The target is dUTPase: MDLSKLFEMQRELDERIVREKGLDGQNLLPNKVLALQVELAELANEWQGFKHWKTNRQPKEGMLEEYVDCLHFILSIGLSGNIGTIEWEQIEPYKAKSTIQQFIGLFEYTSRLLEDITVYVDIWSSFIGLGEMLEFTWDEVEAAYMRKNAVNHHRQESGY

The starting nanobody, numbered sequentially along its chain: EVQLVESGGGLVQPGGSLTLSCAASGSIQSIDRMAWYRQAPGKKRELVAEIFRKTAKFYMDSVKGRFTISRDNAKNSVYLQMNSLRAEDTAVYYCAARSFPGYPHWKTHWGQGTLVTVSS

All structures and changes in binding described here are computed predictions, and none has been checked by experiment.

What happens when the binder takes F52Q and T55N in CDR2? It is predicted to bind far more weakly than the start. F52 lies against target T118 and V121, while T55 nestles among target W88, Q90, I91 and V121. Polar amides probably suit these largely nonpolar surfaces poorly, though the variant has no reliable pose to confirm it.

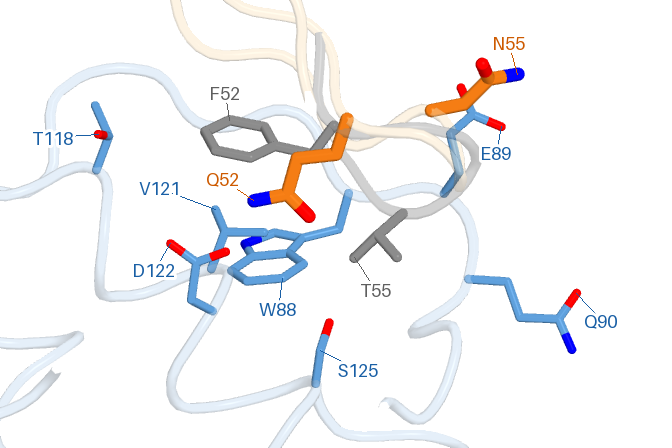
T55N and F52Q laid onto the earlier pose, with old side chains gray, new ones orange and target residues, including W88, T118 and V121, blue. Each close-up shows one of several predicted models, with close polar atoms joined by dashes; some don't hold up in repeat predictions, and the text doesn't count them.

How does A56L in CDR2 fare with W106Y in CDR3? Predicted affinity falls sharply, leaving the start as the incumbent. Binder A56 touches target W88 and V121, and W106 covers target Y109, R112 and V119. Leucine may crowd its site, or tyrosine may be too polar for its own; the model cannot place the variant reliably.

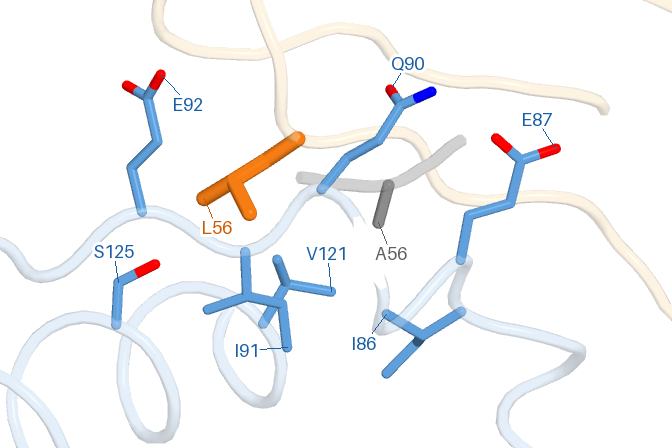
A56L near target I86, I91 and V121.

What do the CDR2 substitutions K54R and T55M do? The variant is expected to be a weaker binder. K54 only grazes target E89, Q90 and E92, whereas T55 is closely packed and hydrogen-bonded to their backbone. Suspicion falls on methionine, which is longer and lacks a hydroxyl, but the new contacts are uncertain.

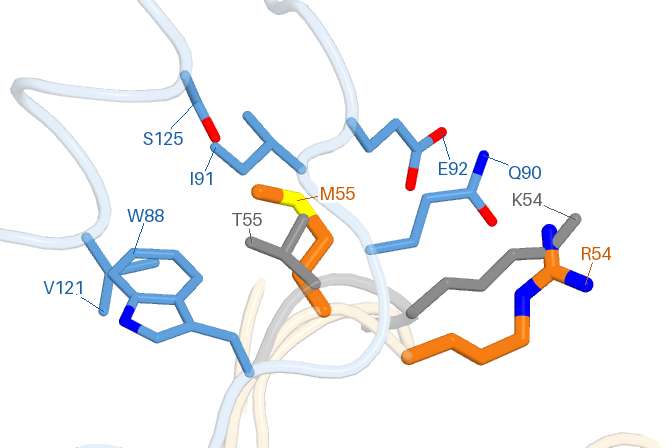
T55M and K54R near target W88, Q90 and E92.

Suppose T55D is paired with R98G in CDR3: what follows? By the model, binding is much less likely. Glycine removes the binder's salt bridge to target D116, and aspartate brings a charge to a snug site beside target E89 and E92. Either could be costly, and no dependable pose emerges to tell them apart.

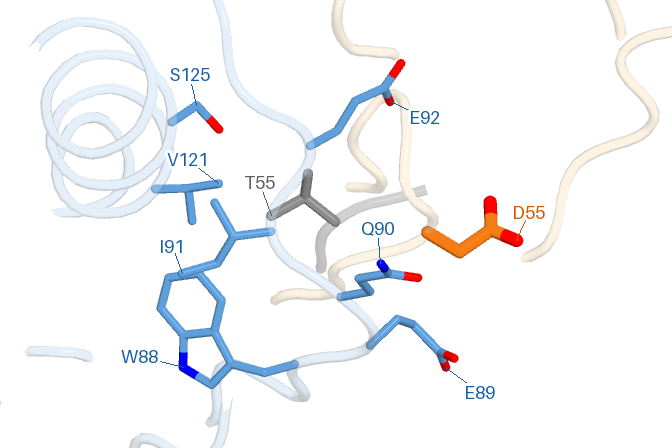
T55D laid onto the earlier pose, near target W88, E89 and E92.

What is the effect of D32A in CDR1 together with F52Y? The design is predicted to bind far worse. Binder D32 sits near the similarly charged target D122, so removing it looks harmless. The hydroxyl added at position 52 may fit badly against target T118 and V121, although the pose is too uncertain to show this.

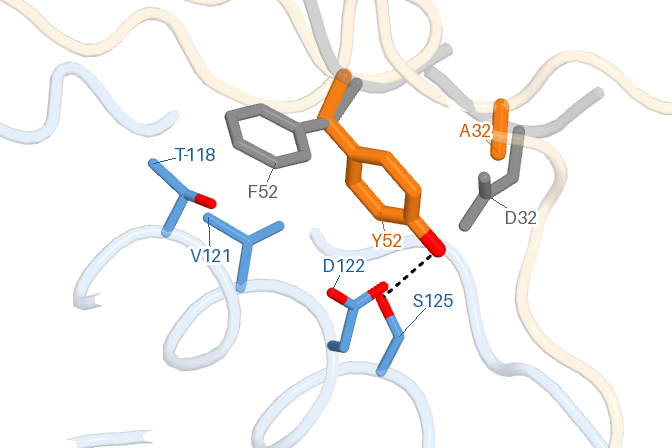
F52Y and D32A near target T118, V121 and D122.

How does the binder respond to Y59P in CDR2 and F100E in CDR3? Its predicted affinity falls steeply, with no trustworthy pose. Y59 rests on target E87, and F100 on target Y94 and Y109. Proline may distort the CDR2 backbone, while glutamate is probably a poor stand-in for a ring packed against tyrosines.

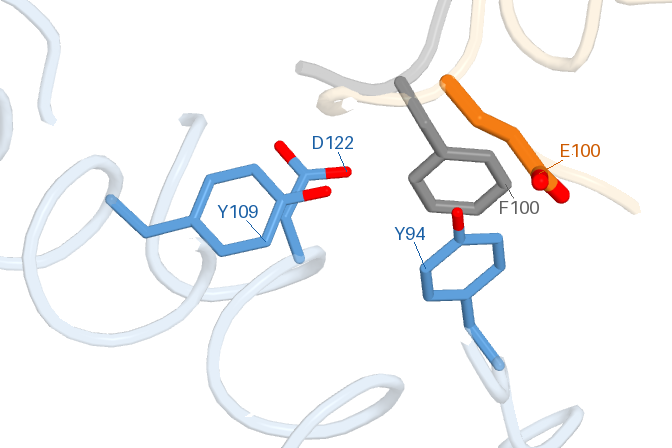
F100E laid onto the earlier pose, near target Y94, Y109 and D122.

What about R53S and K54H, neighbours in CDR2? A much weaker binder is expected. Serine cannot keep the salt bridge from R53 to target E92, and K54 makes only glancing contact. Losing both positive charges beside an acidic loop may be the cause, but the variant's placement is unresolved.

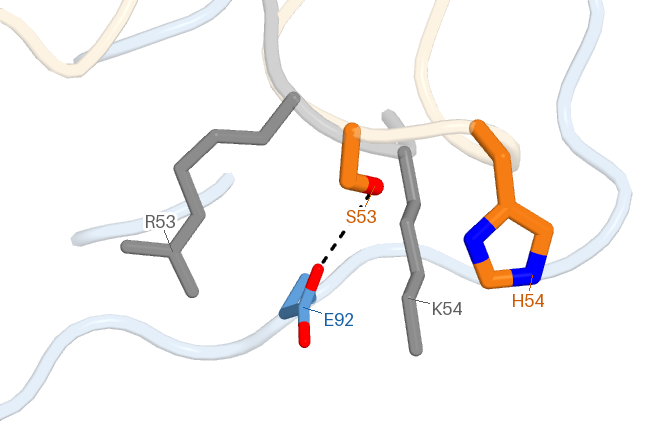
K54H and R53S beside target E92.

Where does T55G combined with A56L leave the design? Predicted affinity is about unchanged, and the start remains the incumbent. The pose shifts: G55 merely brushes target Q90, L56 meets target I86, Q90 and V121, and binder K57 loses its backbone hydrogen bond to target E87. Glycine may make room for the leucine, which could explain why A56L fares differently here than alongside W106Y.

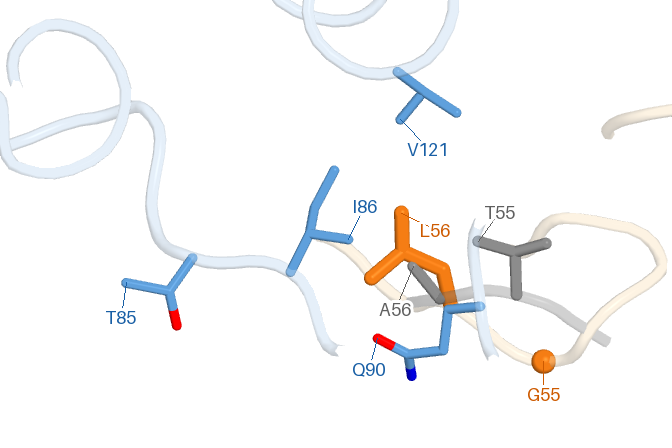
T55G and A56L, with the old binder laid onto the new pose, near target I86, Q90 and V121.

What comes of F58L in CDR2 with G102D in CDR3? This variant is predicted to bind far more tightly and becomes the incumbent. Where F58 leans on target T118, L58 reaches target I86 and I117; binder E50 and R98 now engage T118, and binder M60 meets I117. G102 scarcely meets target E108, and D102 has no lasting contact. Leucine's fit against the isoleucines is the likelier explanation, though this step does not isolate it.

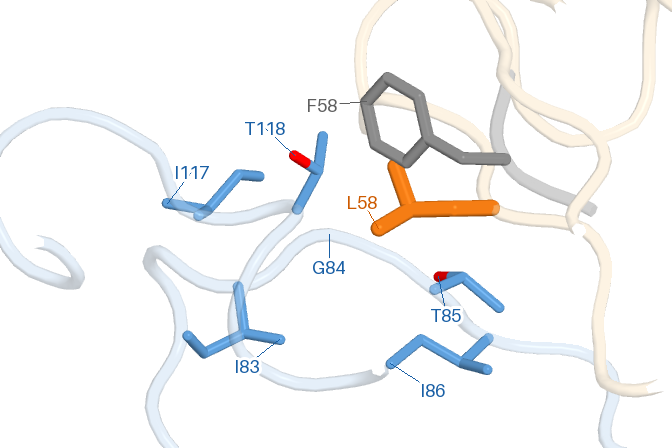
F58L among target I86, I117 and T118.

How does this incumbent take E50R and F52Y in CDR2? The variant is much less likely to bind, by the model, and has no convincing pose. Both original residues touch target T118, with F52 also against target V121. Arginine may be too long here, and a second setback involving F52Y suggests that its hydroxyl is unwelcome.

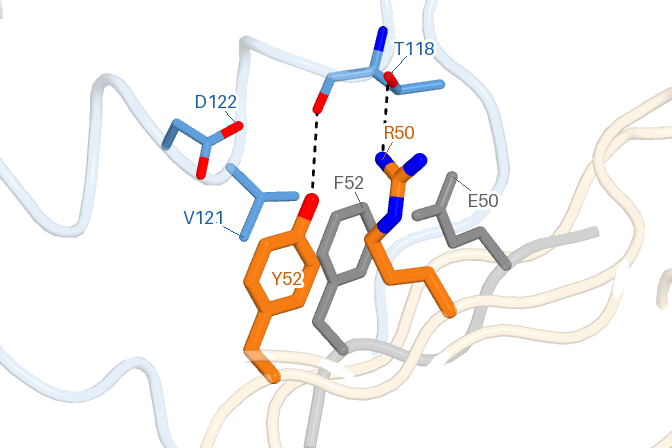
F52Y and E50R near target T118, V121 and D122.

What do R53N in CDR2 and W106F in CDR3 bring? Predicted affinity rises, and both are carried forward. N53 gives up the salt bridge to target E92, and F106 keeps only target V119 of tryptophan's partners. Elsewhere, binder Y103 gains a hydrogen bond to the backbone of target Q102, and binder D32 is no longer close to target D122. The local losses do not explain the gain, so these indirect adjustments may matter.

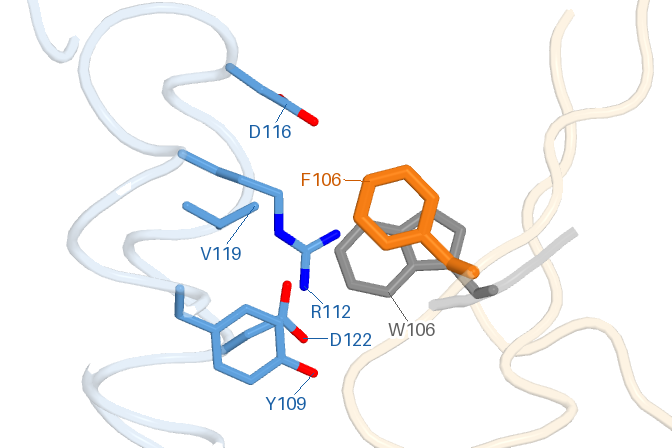
W106F near target Y109, R112 and V119.

What if R33E in CDR1 accompanies R98S in CDR3? The design is predicted to bind about as well, so the incumbent stays. Position 33 trades a salt bridge with target D122 for a like-charge encounter, and S98 loses arginine's links to target D116 and T118. New contacts, including binder L47 on T118 and binder K54 on target E92, may compensate for what looks like a costly exchange.

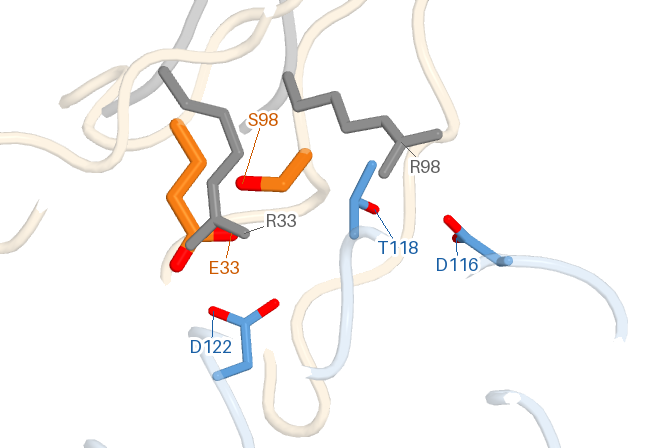
R33E and R98S near target D116, T118 and D122.

How do L58T in CDR2 and P104T in CDR3 compare with the incumbent? They give a design predicted to bind far more weakly. T58 holds target I86 but loses I117. P104 fits against target G105, E108 and Y109, with a backbone hydrogen bond to R112, whereas T104 makes no stable contact. Lost nonpolar packing at either site could be responsible.

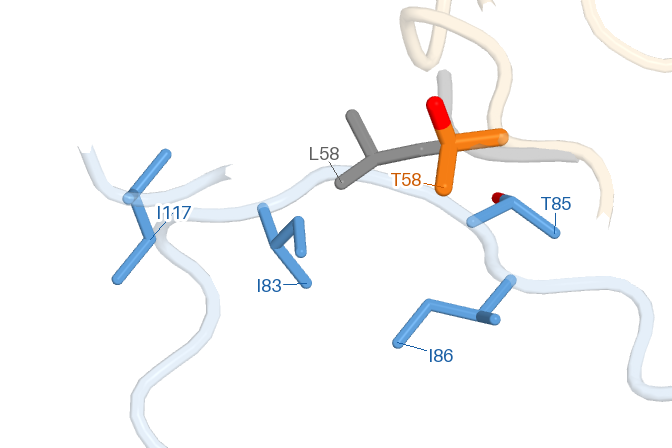
L58T near target I86 and I117.

What results from F52N in CDR2 and Y103W in CDR3? Predicted affinity falls a long way. N52 lets go of target T118 and V121, and binder T55 loses backbone hydrogen bonds to target E89 and Q90. W103 keeps tyrosine's packing partners and spreads onto target Q101 and Q102, though its hydrogen bonds change. The broader ring apparently cannot make up for a loosened CDR2.

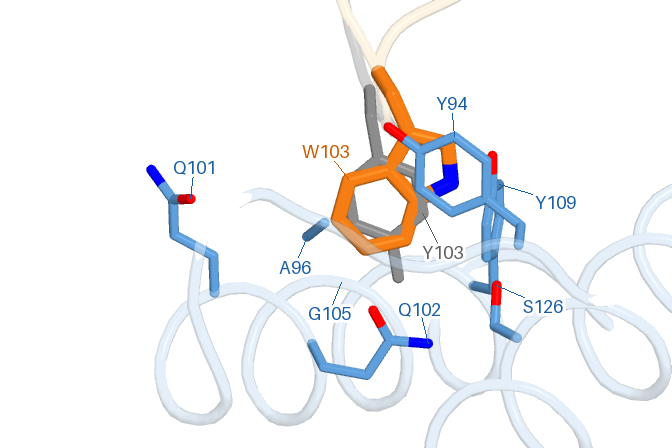
Y103W among target Y94, Q102, G105 and Y109.

How do the CDR3 substitutions S99K and Y103F fare? The result is expected to be a stronger binder and becomes the incumbent. Position 99 has no persistent contact before or after. F103 gives up hydrogen bonds to target Q102 and S126 and settles on the helix at target G105, E108 and Y109, while binder A56 regains target V121. The ring may sit better without its hydroxyl, or lysine may complement the acidic surface from a distance.

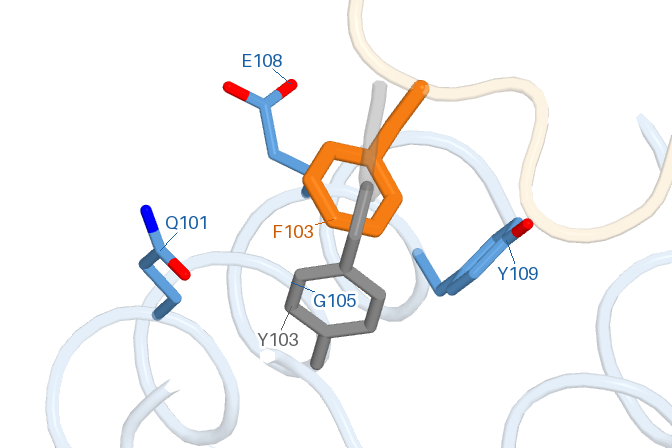
Y103F, with the old binder laid onto the new pose, near target G105, E108 and Y109.

What follows from R33N in CDR1 with F106E in CDR3? The variant is predicted to bind worse and is set aside. N33 reduces the salt bridge with target D122 to a hydrogen bond. F106, which in the incumbent lies on target E108, Y109 and R112, becomes a glutamate with no steady partner. A new salt bridge from binder D102 to R112 seems insufficient compensation.

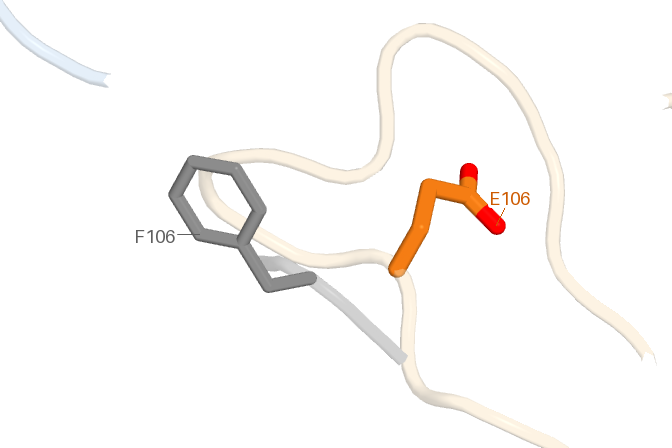
F106E, with the old binder laid onto the new pose and no target residue near enough to draw.

What does the model make of K57N in CDR2 with R98F in CDR3? It expects a far weaker binder, so the incumbent is kept. Binder K57 shares a backbone hydrogen bond with target E87, while R98 has a hydrogen bond to target T118 and a salt bridge with target D122. Asparagine could in principle keep the backbone link, but phenylalanine can form neither of arginine's bonds and may be an awkward fit where the small serine was tolerated alongside R33E. The variant cannot be positioned with confidence, so the cause remains open.

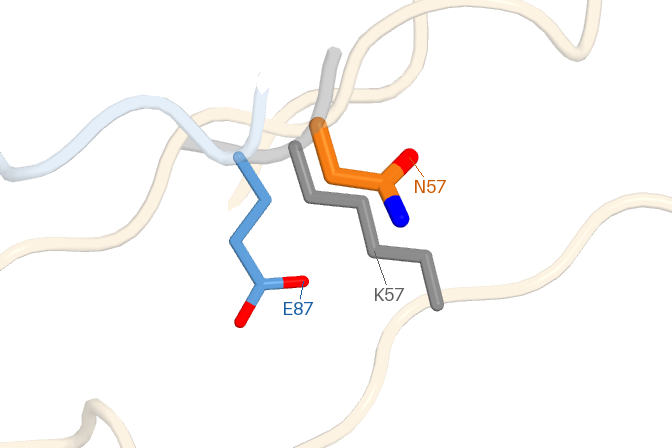
K57N beside target E87.

The best design overall carries R53N, F58L, S99K, G102D, Y103F and W106F, and is predicted to bind far better than the start, with a confidently modelled interface: EVQLVESGGGLVQPGGSLTLSCAASGSIQSIDRMAWYRQAPGKKRELVAEIFNKTAKLYMDSVKGRFTISRDNAKNSVYLQMNSLRAEDTAVYYCAARKFPDFPHFKTHWGQGTLVTVSS

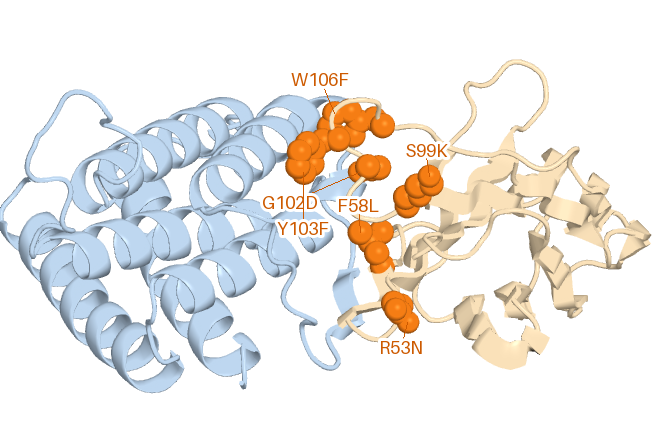
The final complex, with the target pale blue, the binder pale orange and side chains that differ from the start as orange spheres.

The predictions favor a binder that holds two neighbouring surfaces, although paired substitutions leave each individual preference an inference. In CDR2, binder T55, K57 and Y59 pair their backbone with target E89, E87 and T85. Around them, the preferred side chains are phenylalanine at 52 against target T118 and V121, compact residues at 55 and 56 near target W88, and leucine at 58 against target I86. In CDR3, the model favors phenylalanines at 100, 103 and 106, gathered around target Y109.

Binder R33 and R98 form salt bridges with target D122, and the model generally prefers to keep them, though it tolerates R33E with R98S. The bridge from binder position 53 to target E92 can apparently be spared. The predictions argue against polar groups at binder position 52, longer or charged side chains at 55, proline at 59, threonines together at 58 and 104, asparagine at 57 together with phenylalanine at 98, and glutamate in place of the rings at 100 or 106.